# Designing a nanobody against a DUF1330 protein

A valine on the surface of a helix marks this site on a DUF1330 domain-containing protein from Rhodobacterales. No binding was measured here: structures and outcomes alike are computational predictions.

Target: MSYTRMNYIEYASEEIADELEKAYTVNGPRNFPDALCLVFLRTGPTTASLTSVYPSKESYERATEQRKKSMKNHEGKIVSVRAEEGIASTFVIKQE

Starting nanobody: EVQLVESGGGLVQAGGSLRLSCVASGITSNLKYMAWYRQPPGNERDWVATIFRTVTAYADSVKGRFTVSRDNAKNTLYLQMNSLEPEDTATYYCWDWTRNIWGQGTLVTVSS

Here is the predicted structure of the unmutated complex.
Amino acid sequence: MSYTRMNYIEYASEEIADELEKAYTVNGPRNFPDALCLVFLRTGPTTASLTSVYPSKESYERATEQRKKSMKNHEGKIVSVRAEEGIASTFVIKQE
Amino acid sequence: EVQLVESGGGLVQAGGSLRLSCVASGITSNLKYMAWYRQPPGNERDWVATIFRTVTAYADSVKGRFTVSRDNAKNTLYLQMNSLEPEDTATYYCWDWTRNIWGQGTLVTVSS
Repeated sequence: MSYTRMNYIEYASEEIADELEKAYTVNGPRNFPDALCLVFLRTGPTTASLTSVYPSKESYERATEQRKKSMKNHEGKIVSVRAEEGIASTFVIKQE
Repeated sequence: EVQLVESGGGLVQAGGSLRLSCVASGITSNLKYMAWYRQPPGNERDWVATIFRTVTAYADSVKGRFTVSRDNAKNTLYLQMNSLEPEDTATYYCWDWTRNIWGQGTLVTVSS
């Protein structure tokens, strides 16, 4: 079953949020090759919600070290992170 | 079954140019996030370039010399490599993030 993580992030400034939002387009997929879906949602001047979906909890857990590295690389740029994770009881996507 | 096949590698003198192609077959939707990687002899696979929609990005070592592009009608990804240096010698792979698949690679050898 698909496994989902949702991060709710506050950045140190609007400029940092802009910077990291732009970078995520390239770096998200590079850093998380096993993800099925990556969504960056800008929710405010300094806030964002990041959703990722993986094919299994095992594939999600294999990404644990990369998630830790990514958080460390952004040390000082992120004020807070709240994360939720669990089995995605529904994950259906249409082809564009 | 979706497959990626690279071609266009070969032996070239330093300062020369090559154009690599990666043809995607068996796909039912457009290519989305695609990248080129390279593996120098005896080393790990390194990121070279990414293309996603209108966004392109390059490793510092190839900026200004390499250009990634694609032809959606042909389901083909390209890497134009100019001003080649011996340090560019590697097997070049294309990667489709959406499907998490790799091509078999094409060898580029740059002689001094």

Positions run sequentially along each chain rather than following an antibody scheme. The target's valine, Val26, was initially surrounded by the nanobody's Tyr33, Trp47, Thr50 and Ala57, while CDR3 reached the loop after the helix. Every swap was made in the nanobody and compared with the baseline, the best design so far.

## 1. Positions 52 and 100

The first variant changed phenylalanine 52 to tyrosine and asparagine 100 to arginine. In CDR2, Phe52 had rested against target Thr25; in CDR3, Asn100 had touched target Pro33 and hydrogen-bonded to Asp34. The pair was predicted to be strongly deleterious. No reliable complex emerged, leaving the responsible swap unclear.

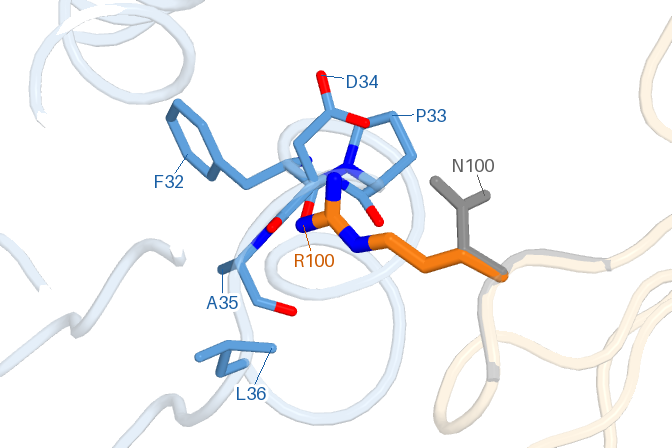
Asparagine 100 to arginine, overlaid on the earlier pose near target Pro33 and Asp34, with the old side chain gray, the new orange and the target blue. In every panel, a dashed line is a polar contact in that particular model; the text follows the consensus of the predictions, so the two can differ.

## 2. Positions 33 and 50

Tyrosine 33 to lysine came with threonine 50 to serine. Tyr33, in CDR1, had hydrogen-bonded to the backbone of target Val26 and lain against Val26 and Pro29; Thr50, in CDR2, also touched Val26. This variant badly underperformed in silico. Its placement was uncertain, perhaps because both swaps removed nonpolar surface around the valine.

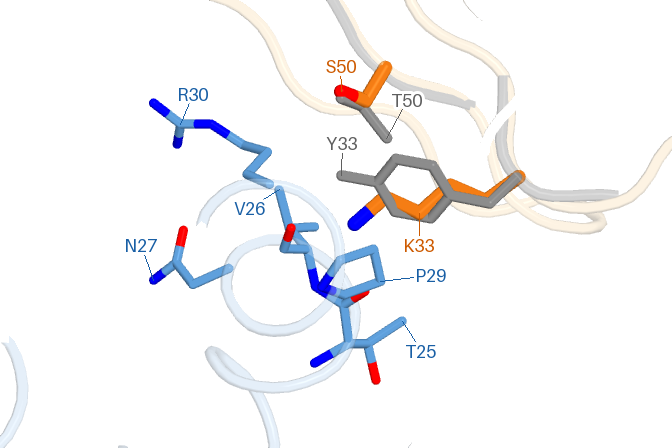
Tyrosine 33 to lysine and threonine 50 to serine, overlaid on the earlier pose near target Val26 and Pro29.

## 3. Positions 28 and 50

Next came threonine 28 to proline and threonine 50 to phenylalanine. Thr28, in CDR1, had no consistent target contact, whereas Thr50 met target Val26. Much weaker binding was predicted, without a trustworthy pose. The ring may have crowded the valine, or proline may have distorted CDR1.

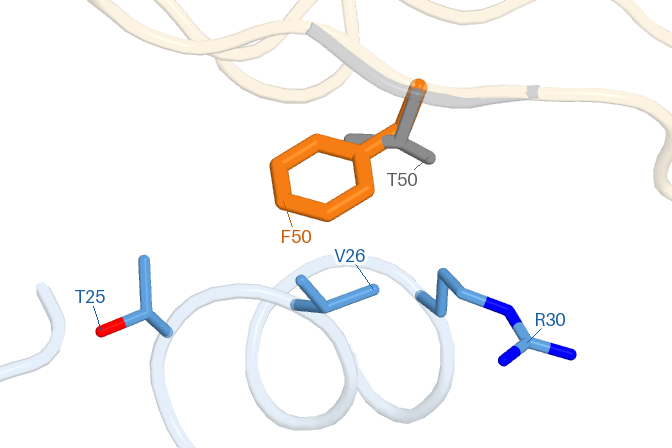
Threonine 50 to phenylalanine, overlaid on the earlier pose near target Val26.

## 4. Positions 97 and 100

Tryptophan 97 to methionine accompanied asparagine 100 to arginine. Trp97, in CDR3, had hydrogen-bonded to the target backbone at Pro29 and Phe32 and nestled against Pro29, Pro33, Ala35 and Leu38. Asn100 had met target Pro33 and Asp34.

The combination was predicted to be very harmful, and no dependable binding mode was found. Methionine lacks the indole's flat face and hydrogen-bond donor, a plausible cost, though arginine could also have contributed.

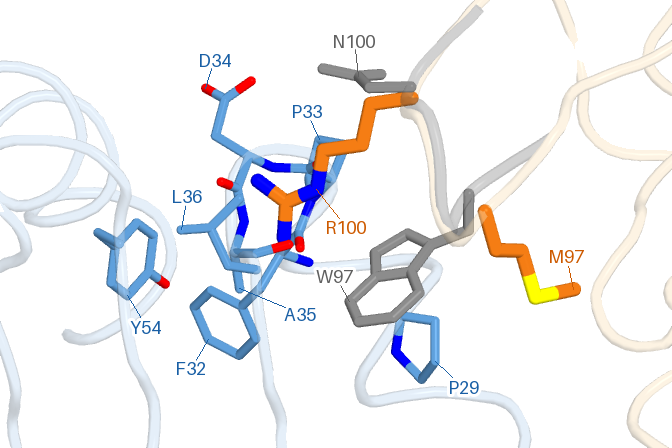
Tryptophan 97 to methionine and asparagine 100 to arginine, overlaid on the earlier pose near target Pro29, Phe32 and Asp34.

## 5. Position 52

Here phenylalanine 52 to tyrosine stood alone, changing the ring beside target Thr25. It was predicted to be beneficial and became the baseline.

Tyr52 kept that contact, and the nanobody's Trp95 gained one with target Arg30. The hydroxyl showed no new hydrogen bond, so a subtle change in seating may explain the gain. This also pointed to Arg100 as the likely problem in variant 1.

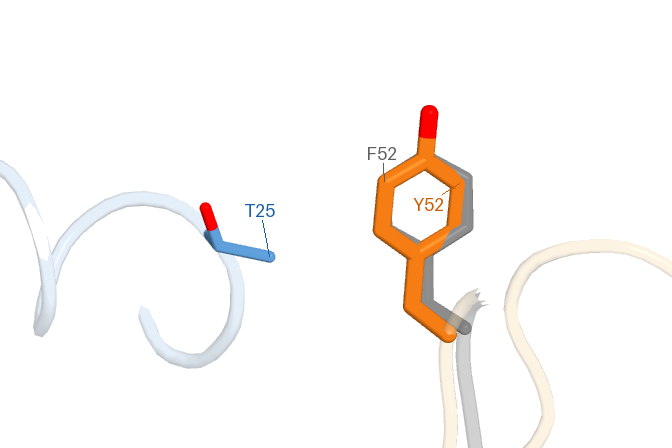
Phenylalanine 52 to tyrosine beside target Thr25.

## 6. Position 33

Tyrosine 33 to threonine replaced the residue that covered target Val26 and Pro29 and bonded to the Val26 backbone. The variant was predicted to bind far more weakly and could not be placed reliably. Threonine has a hydroxyl too, but probably cannot reach as far or supply the ring's surface.

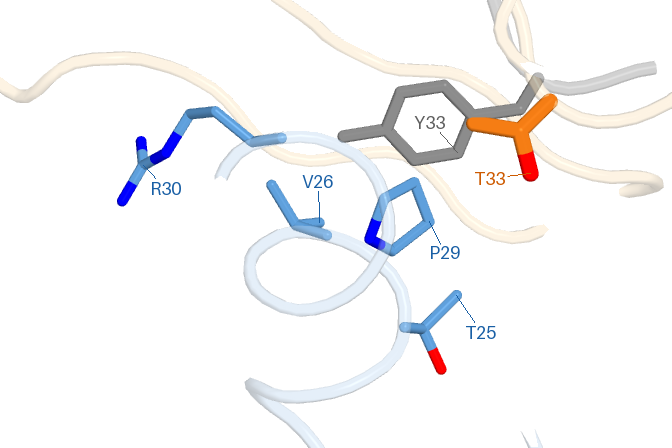
Tyrosine 33 to threonine near target Val26 and Pro29.

## 7. Positions 33 and 100

This variant combined tyrosine 33 to leucine with asparagine 100 to leucine. Tyr33 had held target Val26 and Pro29, while Asn100 by now only grazed target Pro33 and Asp34. In silico, it underperformed by a wide margin, with no credible pose. Leucine cannot make Tyr33's hydrogen bond, although the two swaps could not be separated.

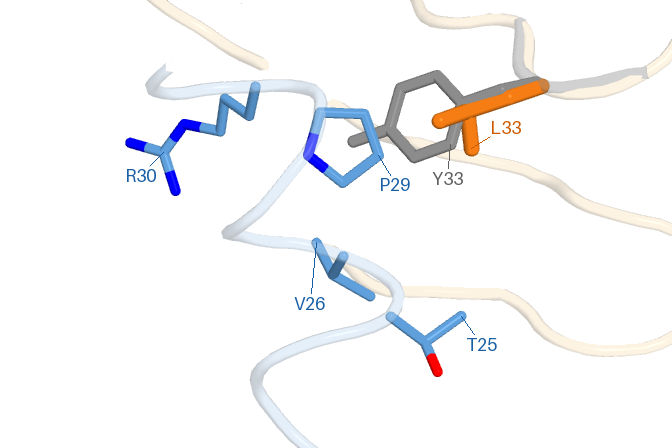
Tyrosine 33 to leucine, overlaid on the earlier pose near target Val26 and Pro29.

## 8. Positions 33 and 100

Tyrosine 33 to asparagine was paired with asparagine 100 to tyrosine. The old ring had met target Val26 and Pro29; the old amide had brushed target Pro33 and Asp34. The predicted effect was severely deleterious, leaving the complex poorly defined. Asn33 can donate hydrogen bonds but was probably too short, and Tyr100's share remained unknown.

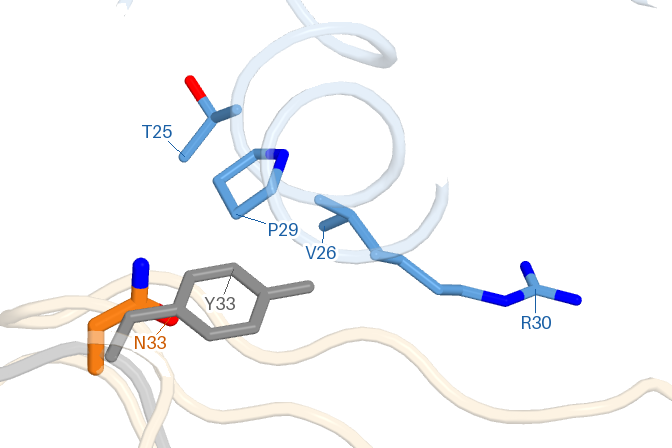
Tyrosine 33 to asparagine, overlaid on the earlier pose near target Val26 and Pro29.

## 9. Position 33

On its own, tyrosine 33 to methionine exchanged the ring against target Val26 and Pro29 for a flexible chain. This was predicted to be highly harmful, and no convincing pose remained. Length and hydrophobicity apparently could not replace a rigid ring bearing a hydroxyl.

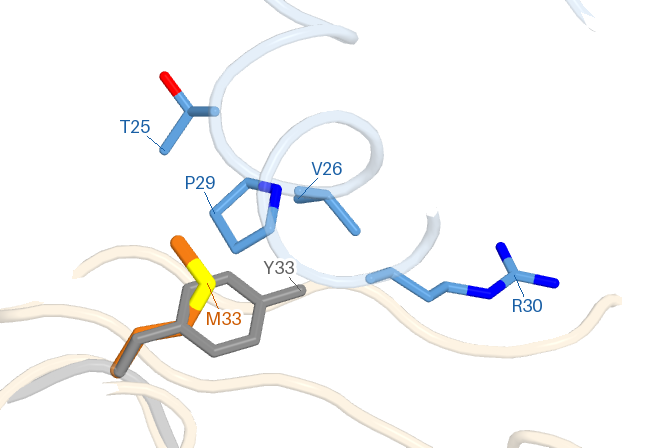
Tyrosine 33 to methionine, overlaid on the earlier pose near target Val26 and Pro29.

## 10. Positions 52 and 57

Two CDR2 swaps followed, tyrosine 52 to arginine and alanine 57 to phenylalanine. The old residues had leaned on target Thr25 and Val26, respectively. The variant fell far short of the baseline in silico, with an unresolved binding mode. Losing one ring or forcing another beside Val26 could each explain this.

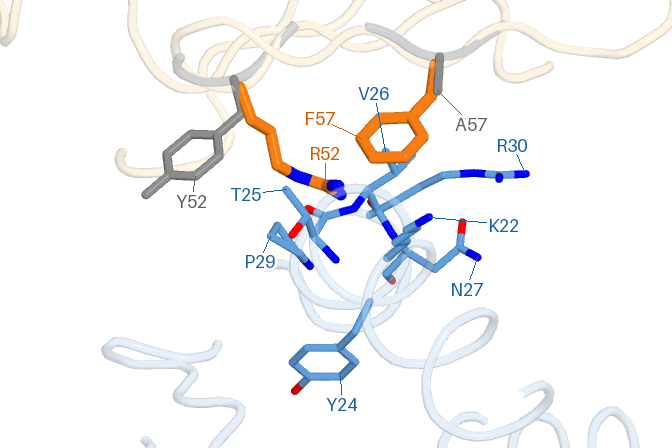
Tyrosine 52 to arginine and alanine 57 to phenylalanine, overlaid on the earlier pose near target Thr25 and Val26.

## 11. Positions 29 and 57

Serine 29 to glycine, in CDR1, joined alanine 57 to glycine. Ser29 had initially hydrogen-bonded to target Gln95 but no longer made a lasting contact; Ala57 touched target Val26. The pair was predicted to bind much more tightly, and both swaps were carried forward.

Gly29 made no regular contact, Gly57 only skimmed Val26, and the nanobody's Trp97 lost its contact with target Pro33. These contacts did not explain the gain. Extra room or backbone freedom might, but neither glycine was tested alone.

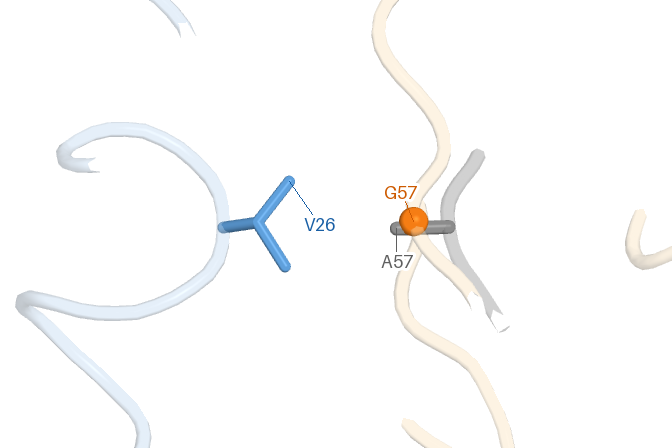
Alanine 57 to glycine beside target Val26.

## 12. Positions 54 and 98

Threonine 54 to aspartate, in CDR2, came with threonine 98 to asparagine, in CDR3. Neither threonine had consistently touched the target. The variant outperformed the baseline in silico and replaced it. The new residues also stayed clear, so any benefit was presumably indirect, perhaps through loop shape.

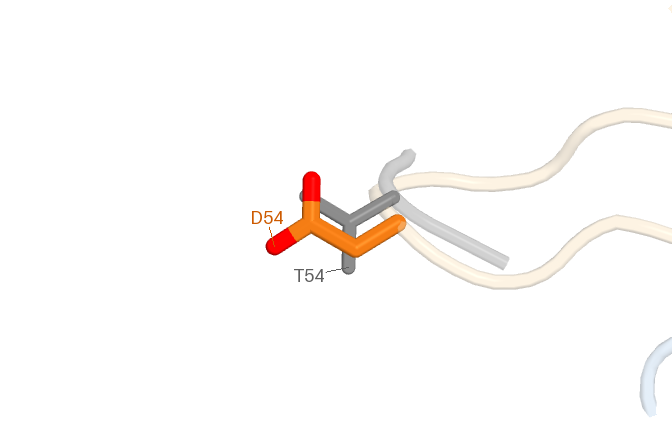
Threonine 54 to aspartate, with no target residue near enough to draw.

## 13. Positions 29 and 57

The swaps here were glycine 29 to arginine and glycine 57 to aspartate. The glycines had lightly brushed target Glu96 and Val26, respectively. Predicted binding became far weaker.

Arg29 only grazed target Gln95 and Glu96, forming no salt bridge. Asp57 pressed against Val26, and the nanobody's Val55 lost contact with target Thr25. A carboxylate beside a nonpolar side chain is costly to desolvate and may have displaced CDR2, though Arg29 could share the blame.

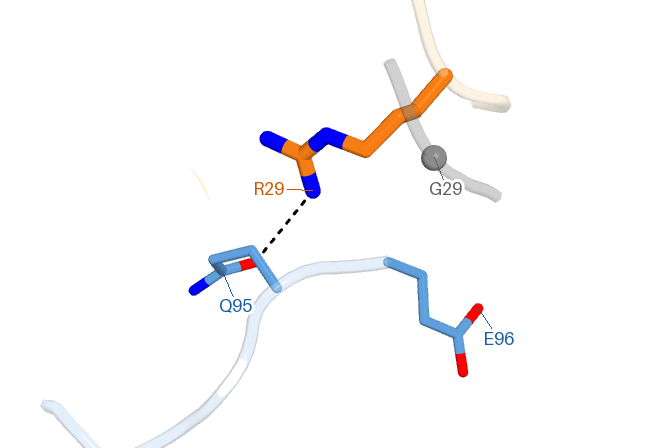
Glycine 29 to arginine near target Gln95 and Glu96.

## 14. Positions 28 and 33

Threonine 28 to leucine was combined with tyrosine 33 to phenylalanine. Thr28 had just reached target Gln95. Tyr33 had bonded to the target's Val26 backbone and covered Val26, Pro29 and now Arg30. Together the swaps were predicted to be strongly deleterious.

Phe33 preserved the ring contacts but lost the hydrogen bond, and Leu28 had no stable partner. The nanobody's Thr50 left Val26, while its Lys32 gained a salt bridge to target Glu96 that evidently did not compensate. The missing hydroxyl was the likeliest cause, although it was not isolated.

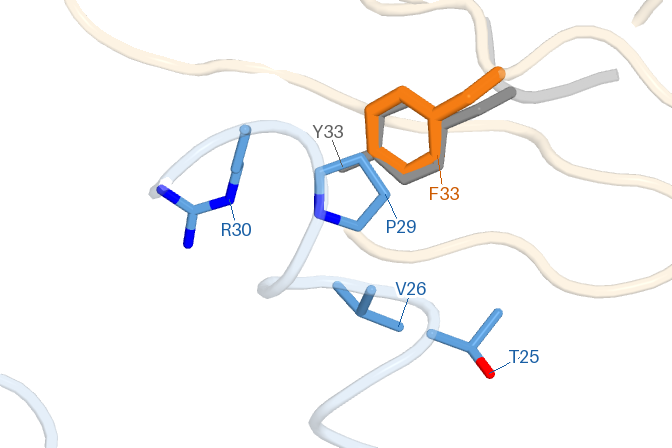
Tyrosine 33 to phenylalanine near target Val26, Pro29 and Arg30.

## 15. Positions 28 and 33

Threonine 28 to serine went with tyrosine 33 to lysine, altering the faint contact with target Gln95 and the ring against Val26, Pro29 and Arg30. Heavy underperformance followed in silico, with no reliable placement. Lysine probably suited this patch poorly, bringing positive charge near Arg30 and no aromatic face.

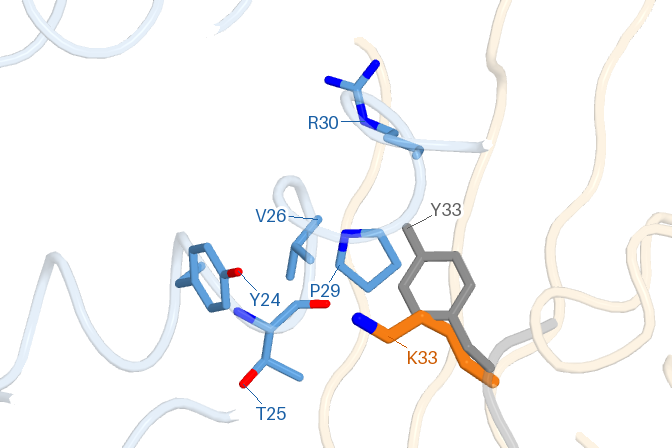
Tyrosine 33 to lysine, overlaid on the earlier pose near target Val26, Pro29 and Arg30.

## 16. Positions 33 and 52

Tyrosine 33 to leucine and tyrosine 52 to histidine changed the rings over target Val26 and Thr25, respectively. The variant was predicted to bind much more weakly, and its pose was uncertain. Given the earlier single swaps, losing Tyr33 may have sufficed, so little could be learned about His52.

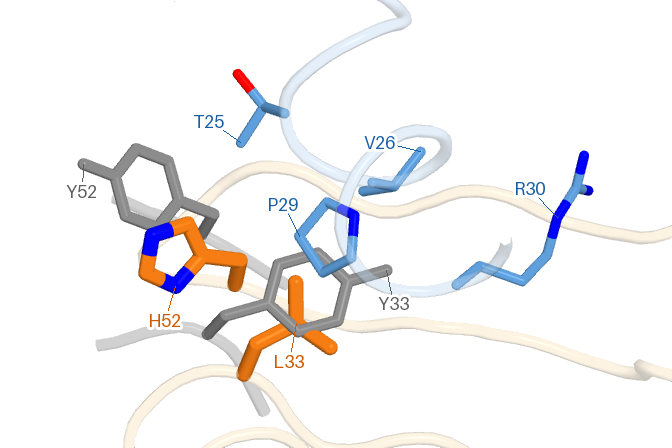
Tyrosine 33 to leucine and tyrosine 52 to histidine near target Thr25, Val26 and Pro29.

## What this target wants

The best design was variant 12, carrying Gly29, Tyr52, Asp54, Gly57 and Asn98. It far outperformed the start in silico, with a confidently modelled interface.

Final nanobody: EVQLVESGGGLVQAGGSLRLSCVASGITGNLKYMAWYRQPPGNERDWVATIYRDVTGYADSVKGRFTVSRDNAKNTLYLQMNSLEPEDTATYYCWDWNRNIWGQGTLVTVSS

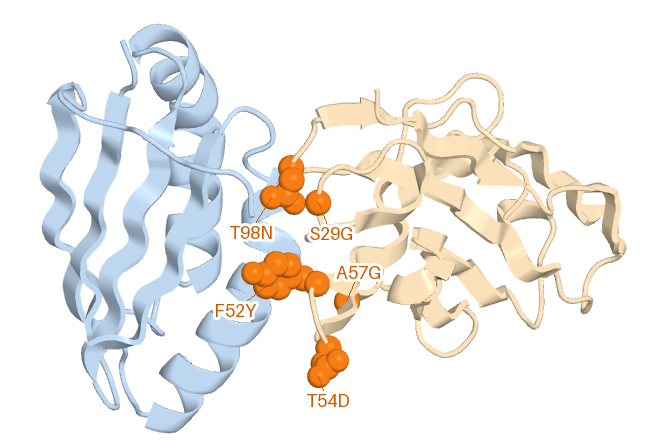
The final complex, target pale blue and nanobody pale orange, with side chains that differ from the start as orange spheres.

The predictions favor enclosing target Val26 with the nanobody's Tyr33, framework Trp47 and compact Thr50. Position 33 appears to need both a ring and a hydroxyl that reaches the target backbone. Along the helix, Tyr52 suits target Thr25, and nonpolar Val55 covers Lys22 and Thr25. In CDR3, Trp95 meets target Arg30 and Pro33, while Trp97 combines backbone hydrogen bonding with a broad face against Pro29, Ala35 and Leu38. Of these nanobody residues, Trp47, Val55 and Trp95 were never varied.

The predictions also favor glycines at nanobody positions 29 and 57 and the Asp54 and Asn98 combination, each supported only as a pair. They argue against replacing Tyr33 and, more tentatively, against arginine at 100, losing Trp97, or putting bulk or charge beside target Val26.